Interviewer: Which surface of the target does this nanobody cover?

Designer: A patch of strands and adjoining loops on a ChsH2 C-terminal OB-fold domain-containing protein from Haloferacales. All structures and binding outcomes here are computed, and none has been measured.

Interviewer: The target sequence is: MTADASREAGGAKSVDHETWLDAVASGDGFSLVCPEGHGWLPPRRVCKTCGSTTLERMPLPASGTVETYTEITVPAPRFSHEDAVAVAIADFGTVRVTGRLRGVEYDDVERGTAVEPGVERSGQEDERIVVLRPR

The starting nanobody is: QLQLVESGGGLVQPGGSLRLSCEASGFTFSLYVMGWYRQAPGKQRELVAYITKGGGTAYADSVKGRFTISRDNAKNTVYLQMNSLRPEDTAIYYCAKMGPSGGGSHVNYWGKGTPVTVSS

The predicted pose of the binder on its target:
Amino acid sequence: MTADASREAGGAKSVDHETWLDAVASGDGFSLVCPEGHGWLPPRRVCKTCGSTTLERMPLPASGTVETYTEITVPAPRFSHEDAVAVAIADFGTVRVTGRLRGVEYDDVERGTAVEPGVERSGQEDERIVVLRPR
Amino acid sequence: QLQLVESGGGLVQPGGSLRLSCEASGFTFSLYVMGWYRQAPGKQRELVAYITKGGGTAYADSVKGRFTISRDNAKNTVYLQMNSLRPEDTAIYYCAKMGPSGGGSHVNYWGKGTPVTVSS
Repeated sequence: MTADASREAGGAKSVDHETWLDAVASGDGFSLVCPEGHGWLPPRRVCKTCGSTTLERMPLPASGTVETYTEITVPAPRFSHEDAVAVAIADFGTVRVTGRLRGVEYDDVERGTAVEPGVERSGQEDERIVVLRPR
Repeated sequence: QLQLVESGGGLVQPGGSLRLSCEASGFTFSLYVMGWYRQAPGKQRELVAYITKGGGTAYADSVKGRFTISRDNAKNTVYLQMNSLRPEDTAIYYCAKMGPSGGGSHVNYWGKGTPVTVSS
């Protein structure tokens, strides 16, 4: 198992960011969901909406749909060949996932575009980022 | 007025199958995530499966591979096909309109539920 989320089943209520990224990278992305259906990212121990501590791991669907997107035109040093970066927020049912758009031109993306979540290493560092790719 | 009407529950033997239906009215069905919850005696309600407006599905680990959620937007209906039923699936099953509130819900809409009993 490439992600240790299953060994931390009791720890799903305290999942750290790197563990969650491992799960996304291996196709096992998830959210923690309260009995009222509220999900949160990063995964939380207590539902901020209703206060429930009864949270269950719920797999993300294979794809979400883009709800909003924007272009960021301020290049960082680690993006030496990019003048702009497209970022989207996609609805995965219980949670929204924010990530960099990949495999589509900014001008071709629209609300409702189906995207899959993934993880990439950013530039020259070991930093991992969430990406969203059209299906 | 908003309504969610579940049907298809009943008594079934272990290993059997049931198909639950939930007919919705009073809102634009195709724009919402729809889900199935269940509540067994003495337990809190739990999310079993959901289907996004784009047709993406997700399942609780306890039912994955046995249950299938689907929707028919032309009929304003969401379905739950339950195969290989076990006694621990015994519960009241609720259809849910899961709102657009991805970080907090202002409104929760459940139907009145349809009981499912899996017993020899």

Numbering runs sequentially along each chain, without an antibody scheme. How do the two meet?

Designer: Binder Tyr50, in CDR2, lies against target Met58, Pro61, Gly93 and Thr94. The framework participates too, with Leu47 on target Met58 and Tyr37 on target Gly37. Each mutant is compared with the baseline, the best design so far.

Interviewer: What do G103T and H106Y do in CDR3?

Designer: They are predicted to strengthen binding, and both enter the baseline. Binder His106 has no stable partner, whereas the larger tyrosine ring rests on target His38. Binder position 103 only grazes the target either way. That suggests the tyrosine helps, though this pair cannot separate the effects.

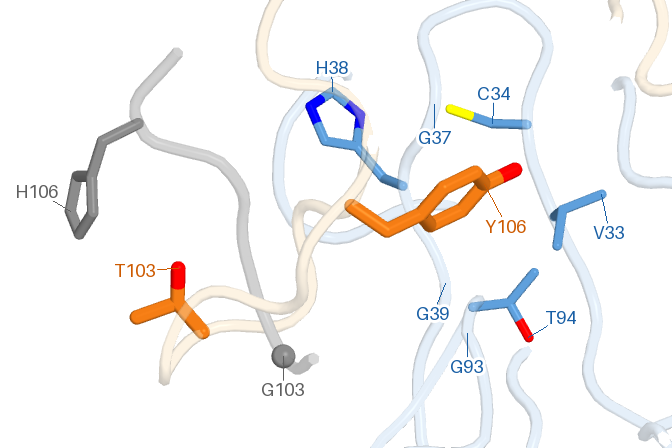
H106Y and G103T near target His38 and Gly39, with the old binder overlaid on the new pose, old side chains gray, new ones orange and target residues blue. Throughout, dashed lines are the polar contacts of just the one model drawn; the discussion ignores those that don't recur across predictions.

Interviewer: And P100G with S101E, in the same loop?

Designer: That mutant ranks worse and is dropped. Binder Pro100 packs against target Arg96, while glycine offers it a backbone hydrogen bond instead. Glu101, like the serine, only brushes that arginine despite its complementary charge. Lost packing or a floppier loop may be the cost.

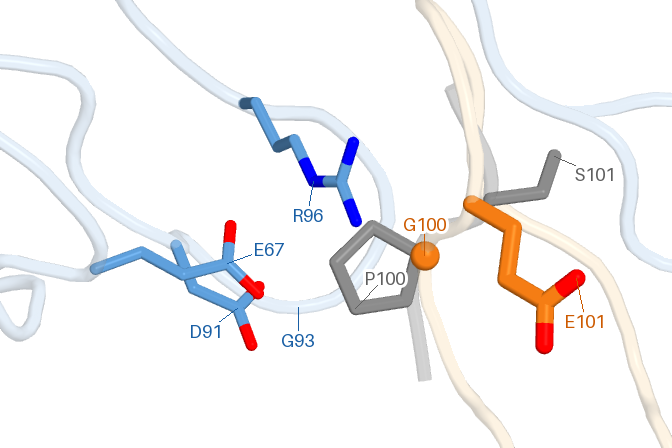
P100G and S101E with target Asp91, Gly93 and Arg96.

Interviewer: How about S101N and S105T, also in CDR3?

Designer: A predicted loss, so both serines stay. Binder position 101 remains at the fringe of target Arg96. Position 105 goes from skimming target Gly37 and His38 to hydrogen bonding with the backbone of Gly39, Gly93 and Thr94. These added contacts do not explain the result.

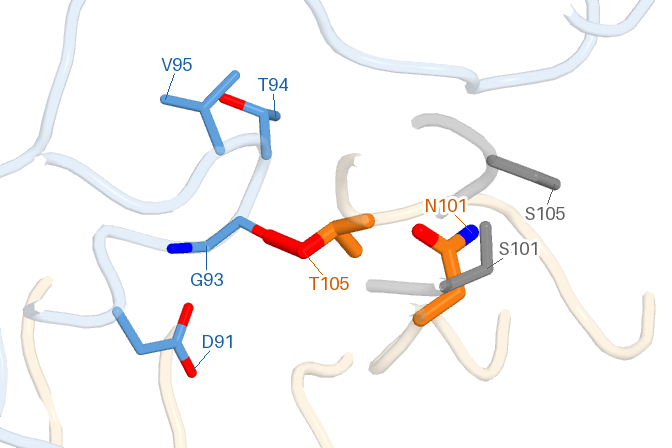
S105T and S101N near target Gly93 and Thr94, with the old binder overlaid on the new pose.

Interviewer: What happens with Y106H?

Designer: It scores below the baseline, so tyrosine stays. Because binder Thr103 is retained, this reversal isolates a predicted benefit of Tyr106. Both rings touch target His38 here, so the difference may lie in how well the larger one covers it.

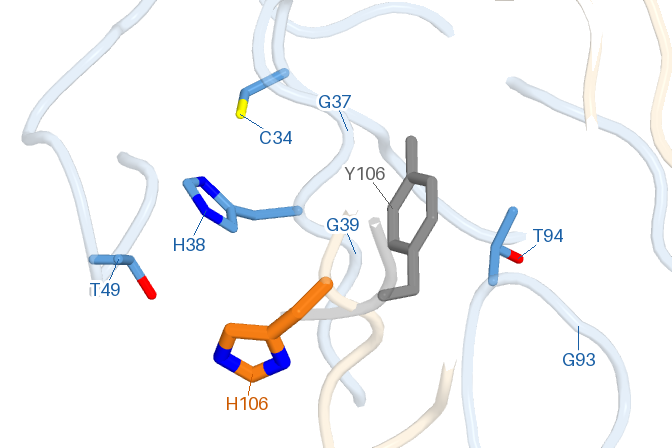
Y106H with target Gly37, His38 and Gly39.

Interviewer: What about A58H in CDR2?

Designer: It ranks far worse and is discarded. The methyl group of binder Ala58 sits against target Pro61, and with histidine the complex cannot be placed reliably. There may be too little room for a ring.

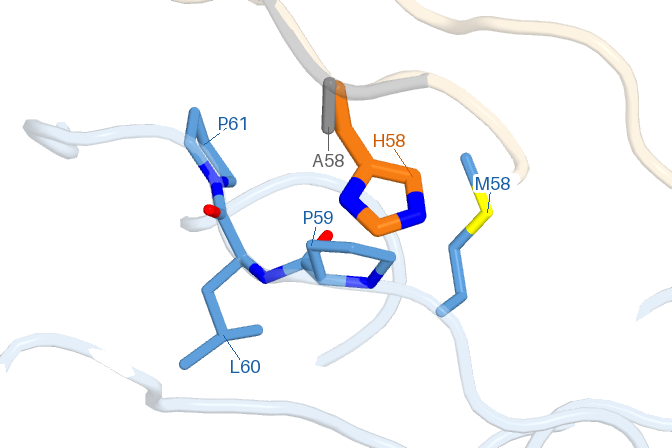
A58H near target Met58 and Pro61, with the mutant overlaid on the earlier pose.

Interviewer: Back in CDR3, how does P100F fare?

Designer: It brings a large predicted gain and joins the baseline. Where proline packs only on target Arg96, phenylalanine also reaches Asp91, Gly93 and Val95. Its broad, flat ring plausibly suits the surface left open by a glycine and the long arginine side chain. The surrounding loop adjusts too: binder Gly102 and Thr103 form backbone hydrogen bonds to target Arg96, and Met98 meets target Thr94, although Tyr106 leaves target His38.

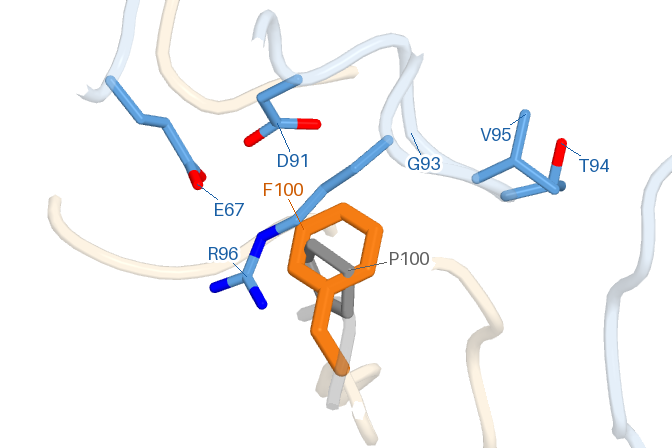
P100F with target Asp91, Gly93, Val95 and Arg96.

Interviewer: And K53Y in CDR2?

Designer: That mutant is expected to be a much weaker binder, so lysine stays. Binder Lys53 forms a salt bridge with target Glu67, which neutral tyrosine cannot replace. Losing the charge pair is a likely cause, but the mutant has no trustworthy pose to inspect.

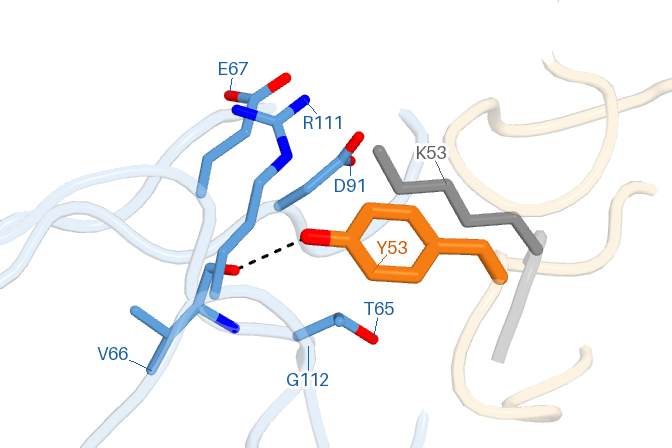
K53Y with target Thr65, Glu67 and Asp91.

Interviewer: What comes of Y59F in CDR2 together with F100Y?

Designer: A large predicted loss, and neither is kept. Binder position 59 hardly reaches target Met58 and Pro59 with either ring. Tyr100 retains the phenylalanine's packing and adds hydrogen bonds to target Asp91 and the Gly93 backbone. However, binder Val107 loses its packing and backbone pairing with target Gly37. That may matter, but neither mutation can be blamed alone.

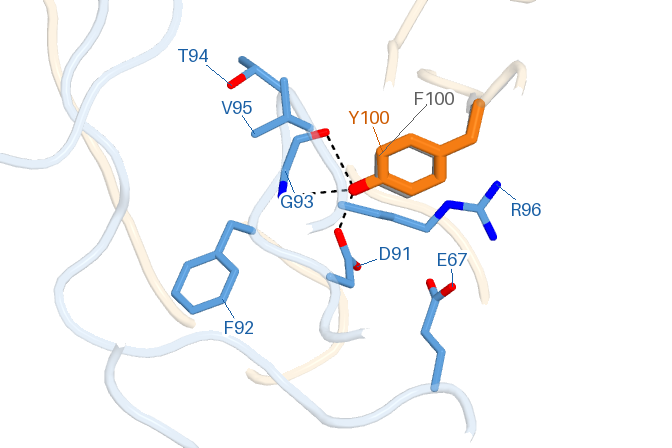
F100Y with target Asp91, Gly93, Val95 and Arg96.

Interviewer: How does T103Y in CDR3 compare?

Designer: It is predicted to weaken binding, so threonine remains. Binder Thr103 pairs backbone to backbone with target Arg96, while tyrosine merely skims target Gly39 and Trp40. Binder Val107 also comes away from target Gly37. A side chain can apparently disturb backbone bonds by changing how the loop sits.

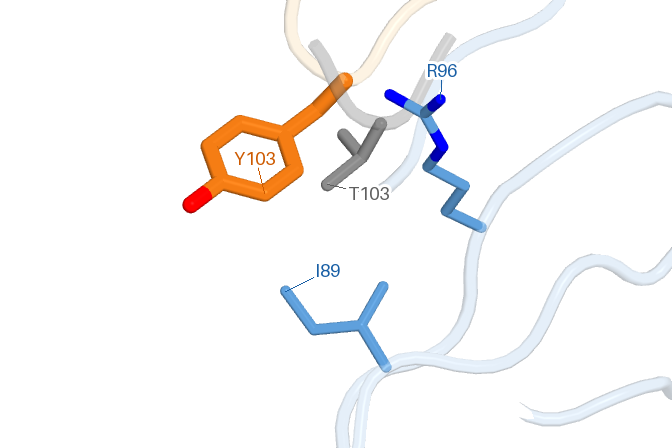
T103Y with target Ile89 and Arg96.

Interviewer: What about L31D in CDR1 with T57P in CDR2?

Designer: The pair ranks worse and is set aside. Binder position 31 has no lasting contact before or after, and position 57 stays at the edge of target Pro61. The effect may be indirect, since CDR3 shifts: among other changes, binder Thr103 loses its bond to target Arg96, and Phe100 trades target Gly93 for Thr94.

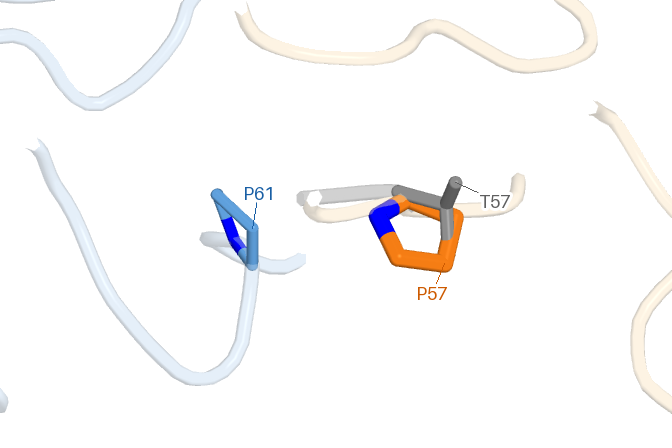
T57P with target Pro61.

Interviewer: And Y50Q in CDR2?

Designer: It scores far below the baseline, which stands. Binder Tyr50 spans target Met58, Pro61, Gly93 and Thr94 and hydrogen bonds to the backbone of Pro59 and Phe92. The glutamine mutant yields no dependable pose. Glutamine can form hydrogen bonds, but probably cannot cover this largely nonpolar patch as a ring does.

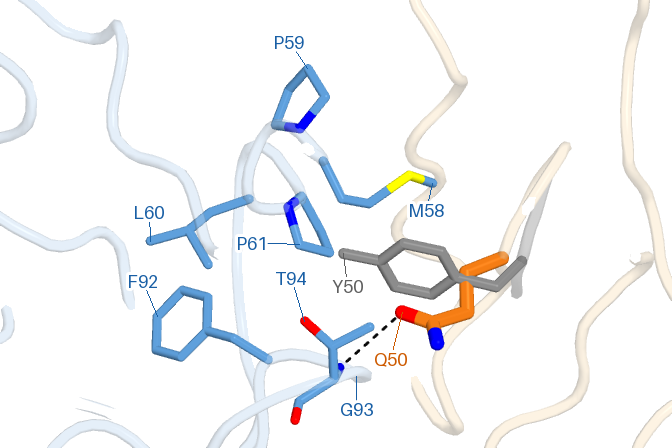
Y50Q with target Met58, Pro61, Gly93 and Thr94.

Interviewer: What do V33T in CDR1 and G56N in CDR2 do?

Designer: They rank better, and both are carried forward. Binder Thr33 rests on target Gly93, as the similarly shaped valine does. Binder Gly56 scarcely meets target Pro61, whereas asparagine packs against Pro61 and Ser63 and hydrogen bonds to the Ser63 backbone. Binder Tyr50 gives up its bond to target Phe92. The asparagine's reach is a plausible source of the gain, though it is not tested alone.

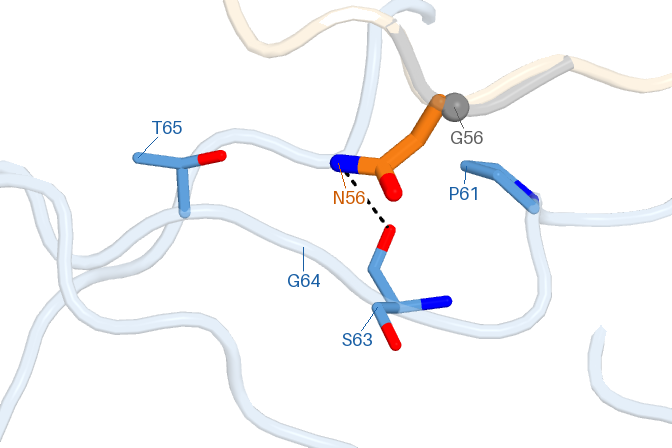
G56N with target Pro61 and Ser63.

Interviewer: How does F100Y do by itself on this baseline?

Designer: It is expected to be a weaker binder, so phenylalanine stays. Tyrosine hydrogen bonds to target Asp91 and the backbone of Gly93 and Val95, but no longer packs against Gly93. A hydroxyl must shed water to enter an interface, and the new bonds may not repay that cost. This would also fit the earlier tyrosine mutant, where the ring's packing survives.

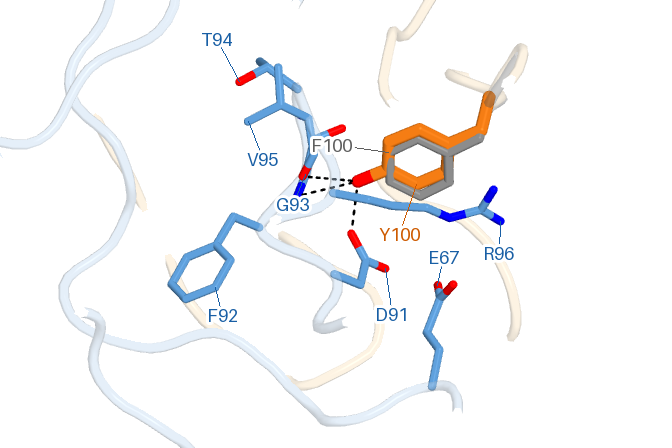
F100Y with target Asp91, Gly93, Val95 and Arg96.

Interviewer: What about Y50I and T52H, both in CDR2?

Designer: They are predicted to weaken binding sharply and are dropped. Binder Ile50 keeps target Met58, Pro61 and Thr94, but loses Gly93 and the bond to Pro59. His52 replaces a marginal threonine, reaching target Gly64, Thr65, Phe92 and the Asp91 backbone. Meanwhile, binder Asn56 and Thr103 lose their hydrogen bonds to target Ser63 and Arg96, respectively. The new contacts seem a poor exchange, whichever mutation is responsible.

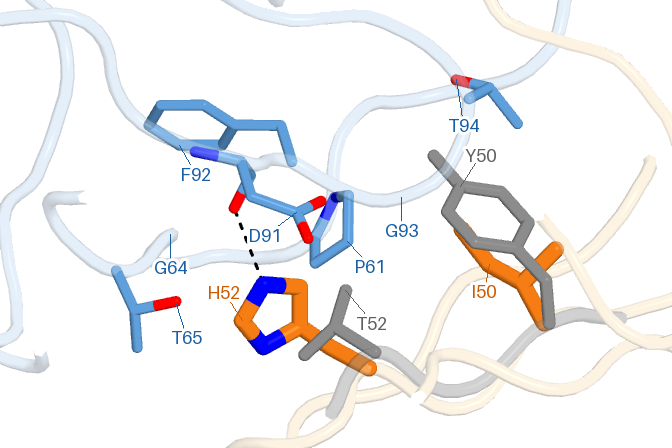
Y50I and T52H with target Pro61, Gly64, Thr65 and Phe92.

Interviewer: And Y59D in CDR2 with G102T in CDR3?

Designer: That mutant scores below the baseline and is not kept. Binder position 59 remains peripheral. Gly102 has a backbone hydrogen bond to target Arg96, but threonine finds no steady partner, and binder Thr103 and Val107 lose their backbone pairings too. Glycine may allow a loop shape that other residues resist, though the aspartate could also contribute.

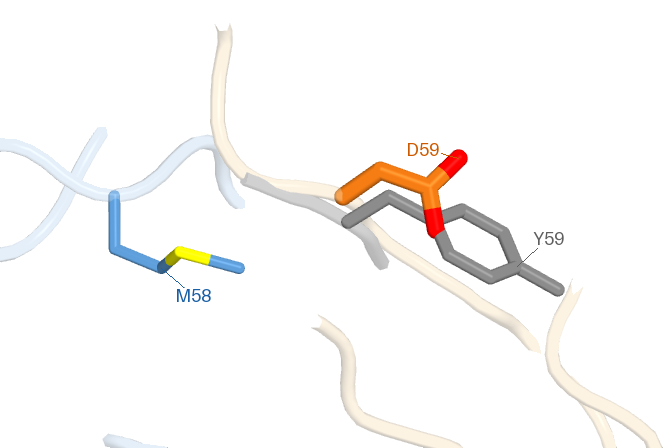
Y59D with target Met58.

Interviewer: How do M98R and T103L in CDR3 fare?

Designer: They give a predicted loss, leaving the baseline unchanged. Binder Arg98 keeps the methionine's contact with target Thr94 and adds a bond to the Gly37 backbone. Leu103 preserves the pairing with target Arg96 and adds packing there and on Ile89. Yet binder Gln44, Ser105 and Val107 lose hydrogen bonds to target Thr54, Gly39 and Gly37, respectively, which may outweigh the local gains.

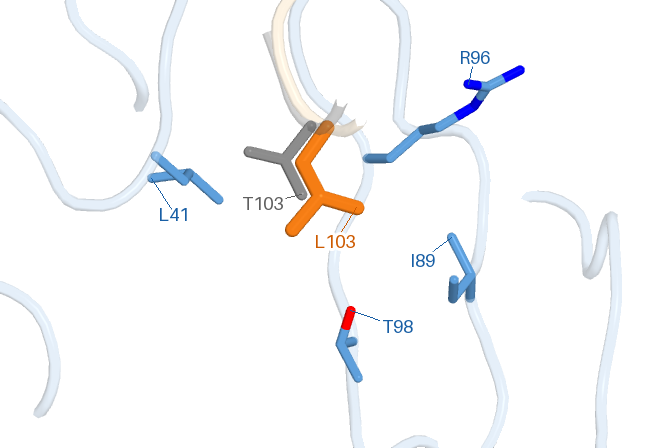
T103L with target Leu41, Ile89 and Arg96.

Interviewer: What happens with F100H and G102N in that loop?

Designer: The mutant ranks worse, so neither is adopted. Of the phenylalanine's packing partners, binder His100 retains only target Arg96. Asn102 loses the glycine's bond to that arginine, and binder Thr103 loses its own. A smaller, more polar ring and the missing glycine could each contribute, despite a new salt bridge from binder Arg45 to target Glu36.

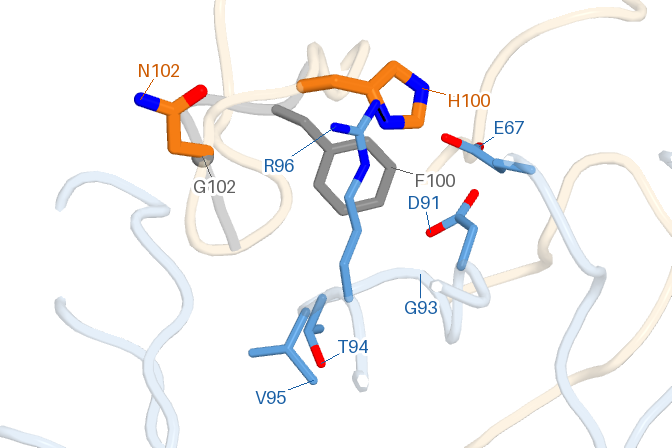
F100H and G102N with target Asp91, Gly93, Val95 and Arg96.

Interviewer: Which design comes out best overall?

Designer: The one carrying V33T, G56N, P100F, G103T and H106Y. It ranks far better than the start, and its interface is predicted with confidence.

Its sequence is: QLQLVESGGGLVQPGGSLRLSCEASGFTFSLYTMGWYRQAPGKQRELVAYITKGGNTAYADSVKGRFTISRDNAKNTVYLQMNSLRPEDTAIYYCAKMGFSGTGSYVNYWGKGTPVTVSS

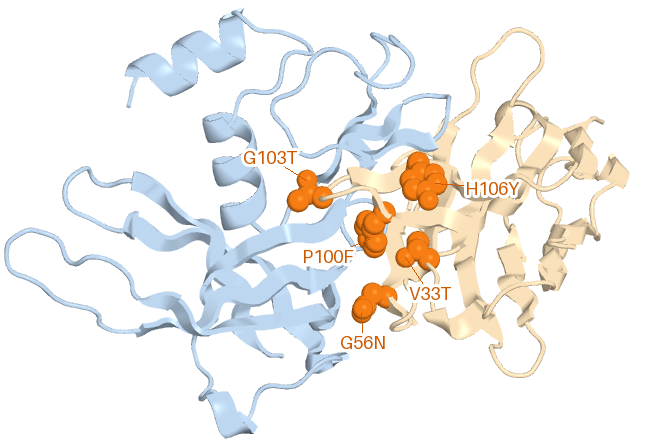
The whole final complex, with the target pale blue, the binder pale orange and side chains that differ from the start as orange spheres.

Interviewer: So what does this target want from a binder?

Designer: The predictions favor aromatic anchors at binder positions 50 and 100. Tyrosine suits position 50, over target Met58 and Pro61. Phenylalanine suits position 100, over target Asp91, Gly93, Val95 and Arg96, where it outranks both proline and tyrosine. Around them, the predictions favor a positive Lys53 opposite target Glu67 and a small Ala58 against target Pro61. Binder Asn56, reaching target Ser63, is supported only together with Thr33, and Tyr106 shows its benefit before Phe100 arrives.

They also favor a CDR3 whose backbone can bond to the target: Gly102 and Thr103 with target Arg96, Ser105 with target Gly39, and Val107 with target Gly37. The things to avoid in the binder are bulk at 58, removing the ring at 50 or the charge at 53, a more polar ring at 100, and mutations that add local contacts while loosening that backbone pairing.